Recognition of a muconolactone isomerase domain by an antibody Fv

A glutamine near the start of a helix stood out at this site, a polar side chain beside a patch of phenylalanine and isoleucine. The target was a muconolactone isomerase domain-containing protein from the Bacteroidota/Chlorobiota group, possibly just one domain of it. Every structure and binding outcome here came from computation, not experiment.

Target: MASPQLYMAELDLPVPFTQEFISLIPAQRLAIGKLMTAGAVLSISVAADRSKAWTIISAKSEEQAREIISKFPISNMIRYTLRPLFVHETVDMGLPKMSMN

Starting Fv: VH: EVQLVESGGGVVQPGRSLRLSCAASGFTFSRFYMHWVRQAPGRGLEWVAVIDQGGEVTHYVDSVKGRFTISRDNSKNTLYLQMNSLRAEDTAVYFCASVEYDFYGIKEYWGQGTLVTVSS VL: DIQMTQSPSSLSASVGDRVTITCRASQSIRTILNWYQQKPGKAPNLLIFAASNLQSGVPSRFSGSGSGTEFTLTISSLQPEDFAAYYCLQARSHPYTFGQGTRLEIK

A model of the two together, with the target as the first chain:
């Protein structure tokens, strides 16, 4: 019925990283991958200096978006803000996904 | 080229002091945790101490607390270990190691070690 | 302090063999366990971090597994250059502690 809303999550990553934080990264990658396959996460970007990450979340509400983030393996080691998006445009390339080795 | 070079080892009598140094080059020293790890001859590895990037947080193995002090001078790219009240059981090769954690892994570098012998 | 118990203490094996080394922690360290290789007269070298992640430049015949209190390092097809001592390290809580080591000898 109602279309899901898109939210930009801006995550503050705990730089400089600790061994505890990086020990969670394999699990975090798996969790994000499942969410991307399910369509709940549309993108993730990390700043070159590692201090910030941005992810676009498709959710029915801000509460649901927060619930998704609360289940991130790294959730207890980050702080974040959410901002609902009015417009989100990206290239619809139609190109085959490339292996970026 | 990344290098960590320990110095200051030698032969000393029990109860005496030594100061070890670890000179770093080829990487941004101030971004790394610094560790001392020791290995008694023919024995396994023992972690001794760590200091964080800013020199504010330190931790020690119980057997050296109160006797050893880890410190760093980021302007000189140098790590130190002040070893007081040395005991025979402190005899070991002392390695310095540097660690930086990144999103995709760990940067970890080791020195060659310096031998400390405590004997009467 | 968290105690790390490593087994076996020594091991002889032939080139091509599959080798398994085990570490047990006295309390949970989740996955915050590293494996190191040390050749005689040299500093240790990091092989595996966070229980199962291969360090850059380490051959793919090395692998790690485990969580909680029990961990294994596996060499799937032993090579002559793998003759060394192997150590686990827990870095979950201070003081960090190594296992006592495993000496691997190639027949």
């Amino acid at each position: 019925m109602a279309s899901p809303q898109l939210y930009m999550a801006e995550l503050d990553l705990p730089v400089p990283f600790t061994q505890e934080f990086i020990s969670l990264i394999p699990a975090q990658r798996l969790a994000i991958g499942k969410l991307m396959t399910a369509g709940a996460v549309l993108s993730i970007s990390v700043a070159a200096d590692r201090s910030k990450a941005w992810t676009i979340i498709s959710a029915k509400s801000e509460e649901q978006a927060r619930e998704i983030i609360s289940k991130f393996p790294i959730s207890n080691m980050i702080r974040y803000t959410l901002r609902p998006l009015f417009v989100h445009e990206t290239v619809d390339m139609g190109l085959p996904k490339m292996s970026m080795n | 080229e990344v290098q960590l070079v320990e110095s200051g080892g030698g032969v000393v009598q029990p109860g005496r002091s030594l100061r070890l140094s670890c000179a770093a080059s080829g990487f941004t020293f101030s971004r790394f945790y610094m560790h001392w790890v020791r290995q008694a001859p023919g024995r396994g590895l023992e972690w001794v101490a760590v200091i964080d990037q800013g020199g504010e947080v330190t931790h020690y193995v119980d057997s050296v607390k109160g006797r050893f002090t880890i410190s760093r001078d980021n302007s000189k790219n140098t790590l130190y270990l002040q070893m007081n009240s040395l005991r025979a059981e402190d005899t070991a090769v002392y390695f310095c190691a540097s660690v930086e954690y990144d999103f995709y892994g760990i940067k970890e570098y080791w020195g060659q070690g310096t031998l400390v012998t405590v004997s009467s | 302090d968290i105690q790390m118990t490593q087994s076996p203490s020594s091991l002889s094996a032939s080139v091509g063999d599959r080798v398994t080394i085990t570490c047990r922690a006295s309390q949970s360290i989740r996955t915050i366990l590293n494996w190191y290789q040390q050749k005689p007269g040299k500093a240790p070298n990091l092989l595996i971090f966070a229980a199962s992640n291969l360090q850059s430049g380490v051959p793919s015949r090395f692998s790690g597994s485990g969580s909680g209190t029990e961990f294994t390092l596996t060499i799937s097809s032993l090579q002559p250059e793998d003759f060394a001592a192997y150590y686990c390290l827990q870095a979950r809580s201070h003081p960090y502690t190594f296992g006592q080591g495993t000496r691997l000898e190639i027949k």

Numbering runs sequentially along each chain. Antibody residues are marked heavy or light, and all others belong to the target.

In the starting model, heavy Tyr101 and light Asn34 hydrogen-bonded to that glutamine, Gln19. Heavy CDR3 covered Phe17, Ile22 and Ile25, with salt bridges to Glu20 and Arg50 alongside. This design served as the first lead.

The first variant, light Phe49Met, replaced a framework ring that packed against Ile22. It was predicted to be severely damaging. No reliable pose emerged, perhaps because a flexible methionine supports the isoleucine less well than a rigid ring.

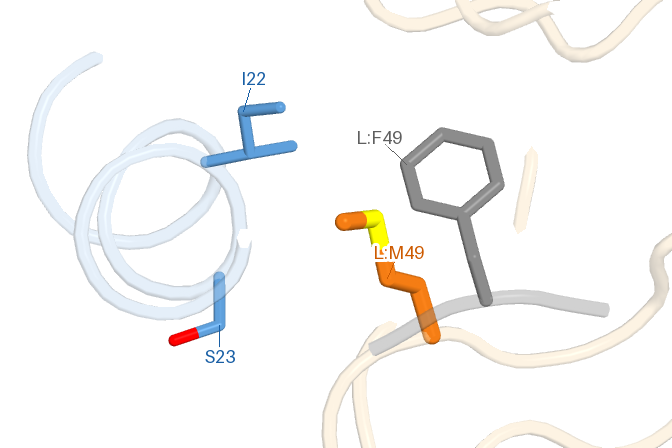
Light Phe49Met near Ile22 and Ser23, with the old side chain gray, the new one orange and target residues blue. These views use one predicted model apiece and draw its polar contacts as dashes; the discussion ignores those that don't recur across predictions.

Light Arg30Lys altered the CDR1 residue paired with Glu20. The modelled interaction got stronger, and this variant became the current lead. Lysine kept the salt bridge, so the contacts left the gain unexplained.

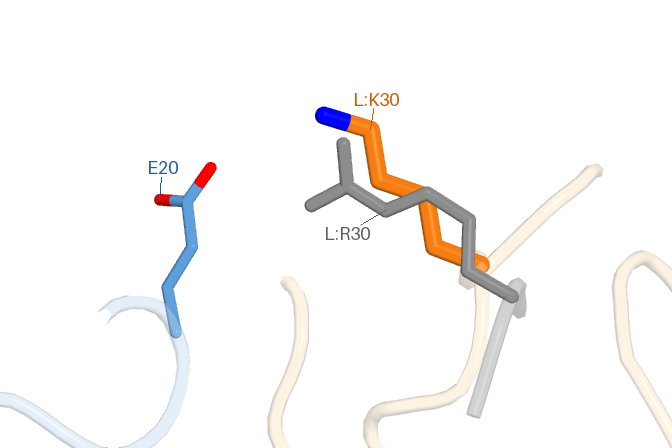
Light Arg30Lys beside Glu20.

Heavy Tyr101Phe + Asp102Ser changed neighbours in CDR3: the tyrosine lay against Phe17, Thr18, Gln19 and Ile22, and the aspartate paired with Arg50. The combination was predicted to be highly damaging, and the complex could not be placed with confidence. Losing the hydroxyl, the charge or both may have been responsible.

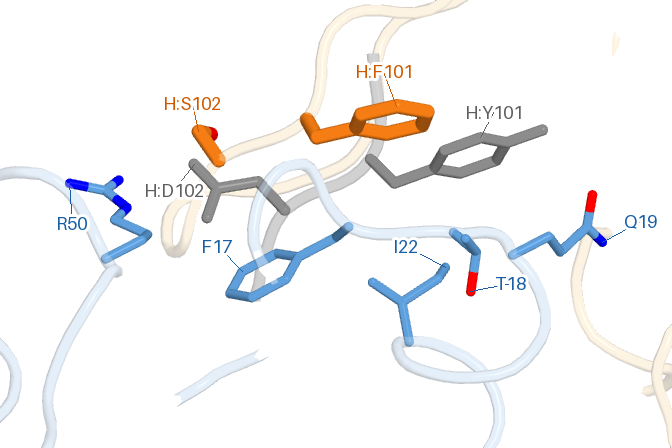
Heavy Tyr101Phe + Asp102Ser on the earlier pose, with Phe17, Gln19, Ile22 and Arg50.

Light Phe49Met was then tried on the lead carrying light Lys30, where the ring still touched Ile22. The modelled interaction became far weaker. Again there was no dependable pose, suggesting that methionine was a poor substitute in either background.

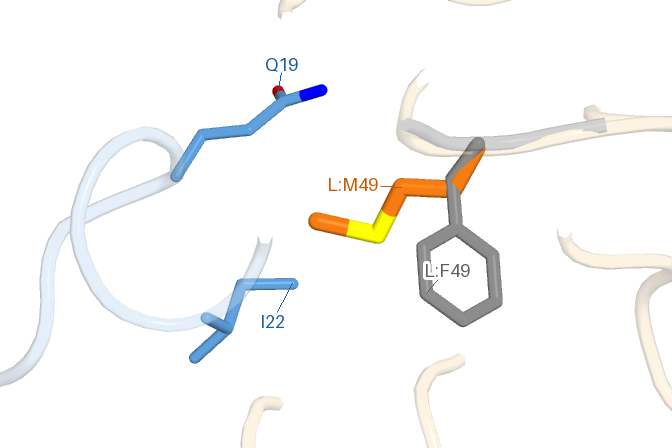
Light Phe49Met on the earlier pose, near Gln19 and Ile22.

Heavy Ile106Leu exchanged another partner of Ile22 for its isomer. The prediction was one of severe damage, with no settled binding mode. Since hydrophobicity hardly changed, the position of the branch probably mattered, either for packing or for loop shape.

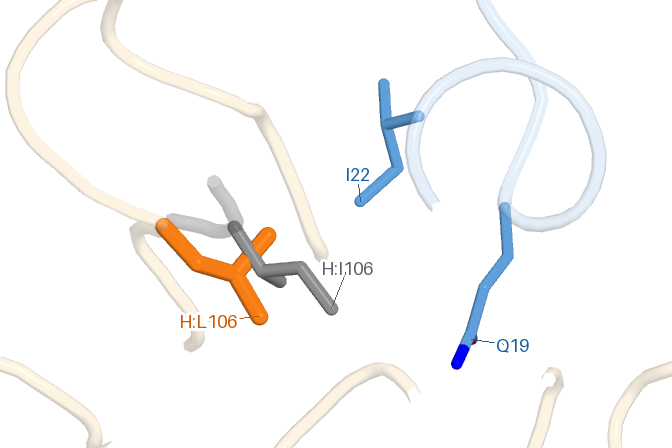
Heavy Ile106Leu on the earlier pose, near Gln19 and Ile22.

Heavy Tyr101Leu + Phe103Pro removed the tyrosine over Phe17, Thr18, Gln19 and Ile22, and a phenylalanine touching Leu13, Phe17, Ile25, Val46 and Arg50. The modelled interaction weakened greatly. Leucine kept the tyrosine's neighbours, but proline reached only Phe17, Ile22 and Ile25. Light Asn34 lost its bond to Gln19, and heavy Ile106 left Ile22. New peripheral contacts with Ser23, Pro26 and Arg29 apparently could not make up for a less well filled centre.

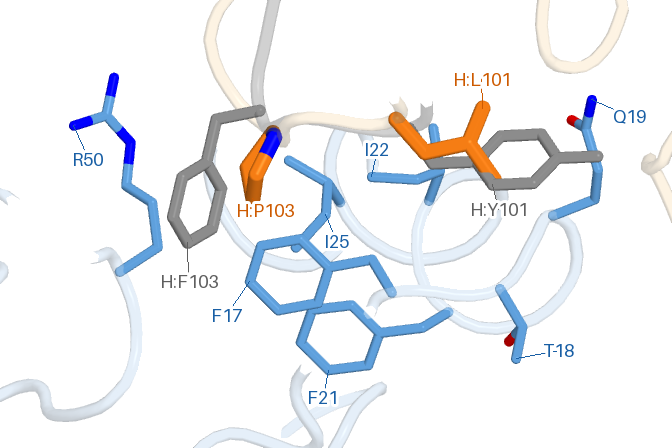
Heavy Tyr101Leu + Phe103Pro with Phe17, Gln19, Ile22, Ile25 and Arg50.

In heavy Tyr33Phe + light Asn34Asp, the original tyrosine only grazed Pro16, Phe17 and Thr18, while the asparagine hydrogen-bonded to Gln19. This pair was predicted to be very damaging and gave no trustworthy pose. Aspartate adds a charge and cannot donate a hydrogen bond as an amide does, although the missing tyrosine hydroxyl could also have contributed.

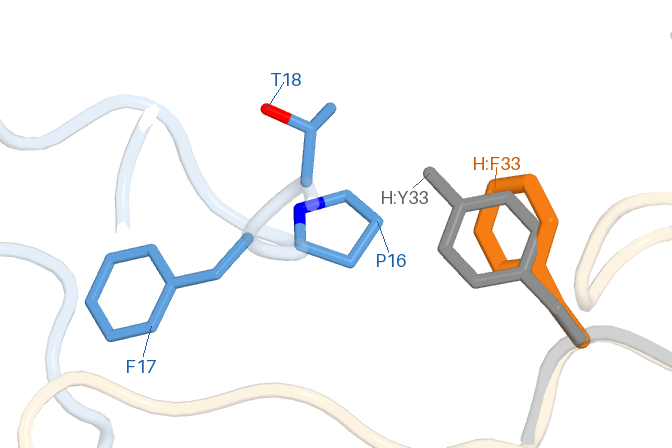
Heavy Tyr33Phe on the earlier pose, beside Pro16, Phe17 and Thr18.

Heavy Tyr101Phe + Phe103Val revisited the tyrosine beside Gln19 and the ring spanning Leu13, Phe17, Ile25, Val46 and Arg50. A much weaker modelled interaction resulted, without a convincing pose. Valine was plausibly too short to span that surface, though its effect was not isolated.

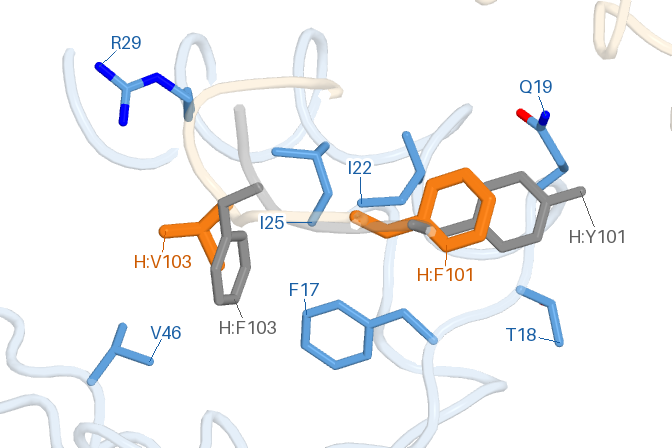
Heavy Tyr101Phe + Phe103Val with Phe17, Gln19, Ile22, Ile25 and Val46.

Heavy Tyr104Gln + Lys107Thr involved a tyrosine that brushed Arg50 and a lysine with no persistent target contact. The pair was predicted to be advantageous, and both mutations joined light Lys30 in the current lead. The glutamine only skimmed Arg29 and Arg50, and the threonine made no steady contact. Elsewhere, the heavy Phe103 backbone bonded to Arg29 and light Ala91 packed against Gln19, while light Lys30 lost its salt bridge. The benefit may have come indirectly, through the seating of the loop, and could not be assigned to either mutation.

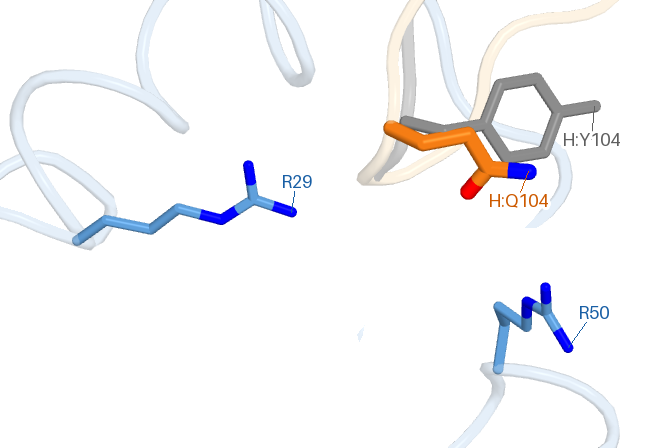
Heavy Tyr104Gln near Arg29 and Arg50.

Heavy Phe103Ser replaced the ring that now lay against Leu13, Phe17, Ile25 and Val46, its backbone bonded to Arg29. On its own, this mutation was predicted to be severely damaging. No credible pose remained. Together with the proline and valine variants, it suggested that this hydrophobic surface needed a large nonpolar partner.

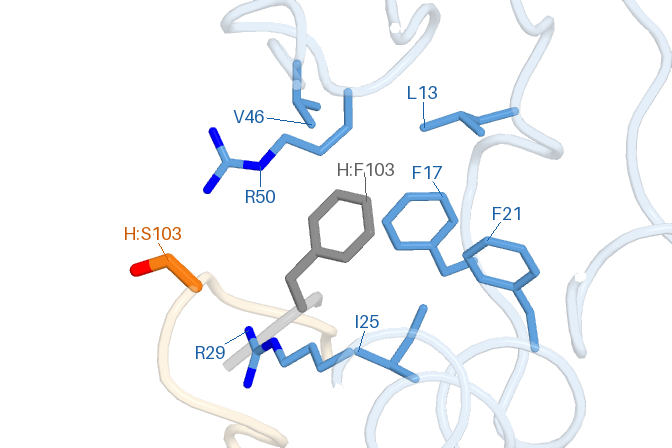
Heavy Phe103Ser on the earlier pose, with Leu13, Phe17, Ile25, Arg29 and Val46.

Heavy Tyr101Phe + light Asn34Leu altered residues that both hydrogen-bonded to Gln19 in the current lead. The modelled interaction got weaker. Phenylalanine preserved the packing without the bond, leucine scarcely reached Gln19, and the heavy Phe103 backbone lost Arg29. Leaving the glutamine's amide without these polar partners was a likely cost.

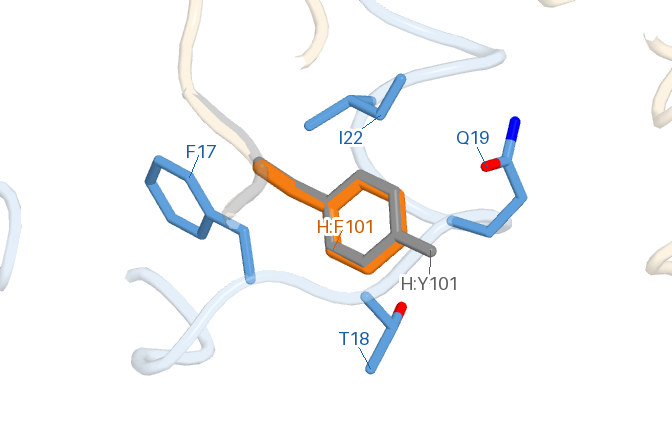
Heavy Tyr101Phe with Phe17, Thr18, Gln19 and Ile22.

Heavy Tyr101Trp + Asp102Ala enlarged the ring bonded to Gln19 and trimmed the partner of Arg50. Substantial damage was predicted, and the pose was left uncertain. Crowding by tryptophan, loss of the salt bridge, or both could account for it.

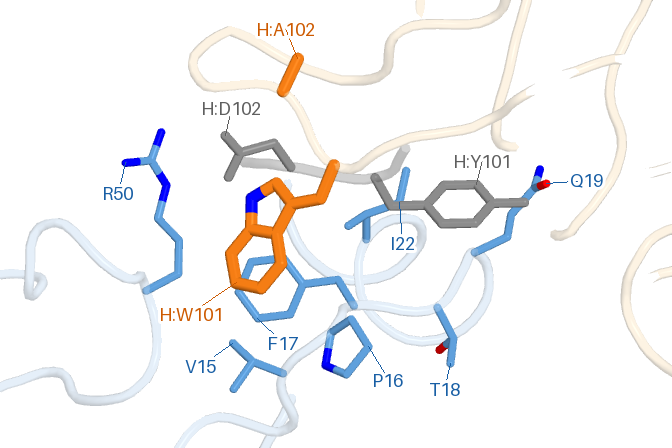
Heavy Tyr101Trp + Asp102Ala on the earlier pose, with Phe17, Gln19, Ile22 and Arg50.

Heavy Asp102Phe changed the partner of Arg50 alone. The modelled interaction was far weaker. The new ring made only glancing contact with Phe17 and Ile22, and both the salt bridge and the heavy Phe103 bond to Arg29 disappeared. Hydrophobic bulk seemed a poor exchange for a complementary charge.

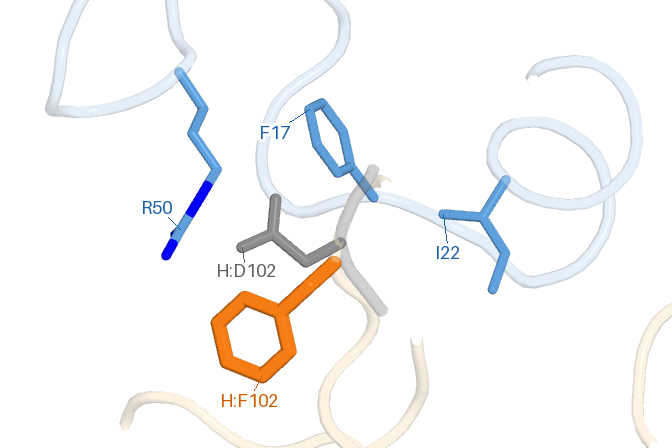
Heavy Asp102Phe with Phe17, Ile22 and Arg50.

Heavy Tyr101Asn put a small amide in place of the ring that covered Phe17 through Gln19 and Ile22 and hydrogen-bonded to Gln19. This was predicted to be damaging. Asparagine bonded to the Phe17 backbone and still packed against Phe17, Thr18 and Ile22, but gave up Gln19. Heavy Ile106 gained contact with Gln19 and light Lys30 regained Glu20, while light Phe49 left Ile22. The shorter side chain probably could not match tyrosine's combination of reach and polarity.

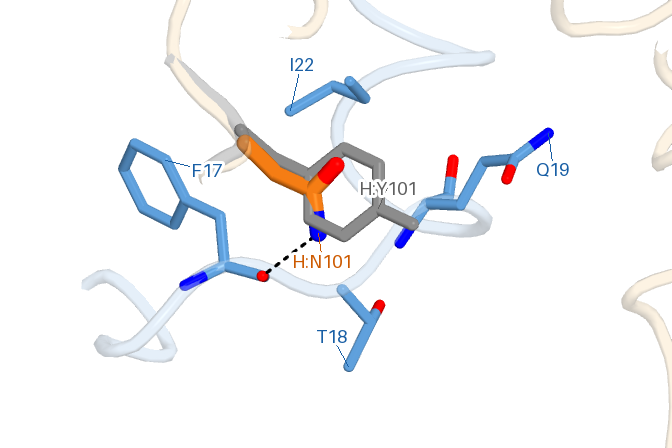
Heavy Tyr101Asn with Phe17, Thr18, Gln19 and Ile22.

Heavy Asp102Arg reversed the charge facing Arg50. The modelled interaction became much weaker, and no reliable pose was found. Repulsion was plausible, but every replacement tried here had also removed the acid, the simpler shared explanation.

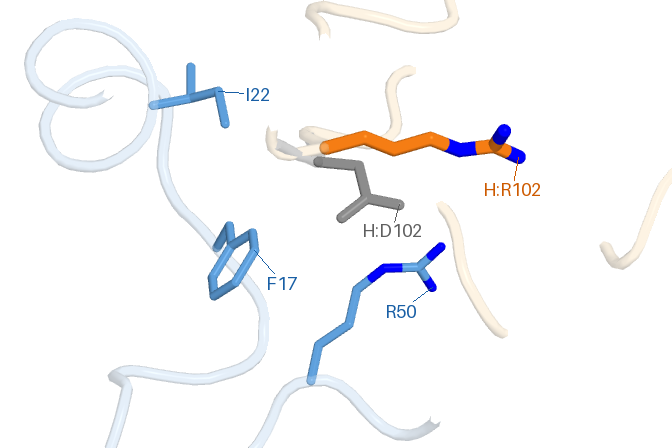
Heavy Asp102Arg on the earlier pose, with Phe17, Ile22 and Arg50.

Heavy Gln53Pro changed a CDR2 residue resting against Pro16. The mutation was predicted to be advantageous and was carried into the current lead. Proline kept that contact, while heavy Tyr33 now packed against Pro16 and hydrogen-bonded to the backbone of Pro16 and Phe17. Light Phe49, Ala50 and Ala91 lost their contacts with Ile22, Ser23 and Gln19, respectively. A stiffer CDR2 may have seated the heavy chain more closely against the target loop.

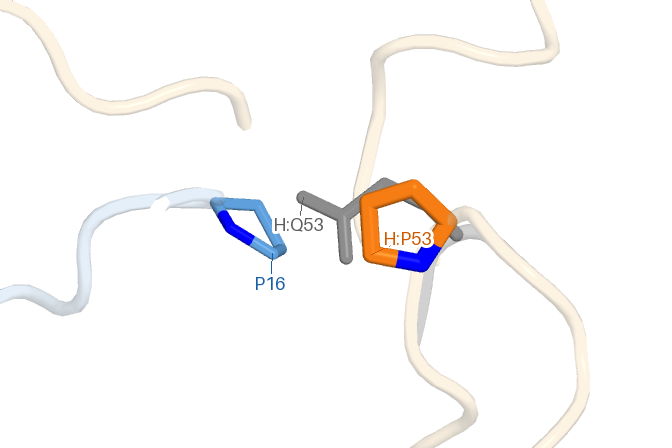
Heavy Gln53Pro beside Pro16.

That variant was the best overall, combining light Arg30Lys with heavy Gln53Pro + Tyr104Gln + Lys107Thr. Its modelled interaction was far stronger than the starting design's, and its interface was confidently predicted.

Final Fv: VH: EVQLVESGGGVVQPGRSLRLSCAASGFTFSRFYMHWVRQAPGRGLEWVAVIDPGGEVTHYVDSVKGRFTISRDNSKNTLYLQMNSLRAEDTAVYFCASVEYDFQGITEYWGQGTLVTVSS VL: DIQMTQSPSSLSASVGDRVTITCRASQSIKTILNWYQQKPGKAPNLLIFAASNLQSGVPSRFSGSGSGTEFTLTISSLQPEDFAAYYCLQARSHPYTFGQGTRLEIK

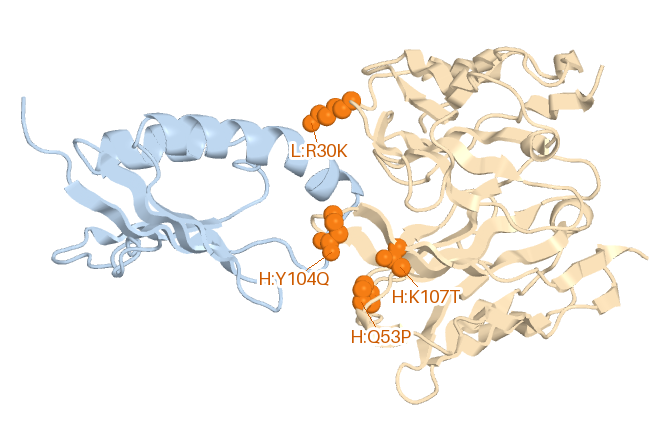
The final complex, with the target pale blue, the Fv pale orange and side chains that differ from the start as orange spheres.

The predictions favored a large hydrophobic ring at heavy 103 against Phe17, Ile25 and Val46, an acid at heavy 102 facing Arg50, and tyrosine at heavy 101 across Phe17, Thr18, Gln19 and Ile22. Gln19 appeared to prefer a neutral polar partner such as light Asn34, although that position was never changed alone. The Pro16 loop suited proline at heavy 53, with heavy Tyr33 bonding to its backbone. Glu20 paired with a basic residue, which in the final model was light Arg92 rather than light Lys30.

The predictions argued against shrinking the heavy CDR3 rings at 101 and 103, removing the acid between them, or stripping polar groups from around Gln19. They also disfavored even conservative changes to light Phe49 and heavy Ile106, though neither was among the main contacts of the final model. The computed gains came from the margins of the interface, with its central side chains left intact.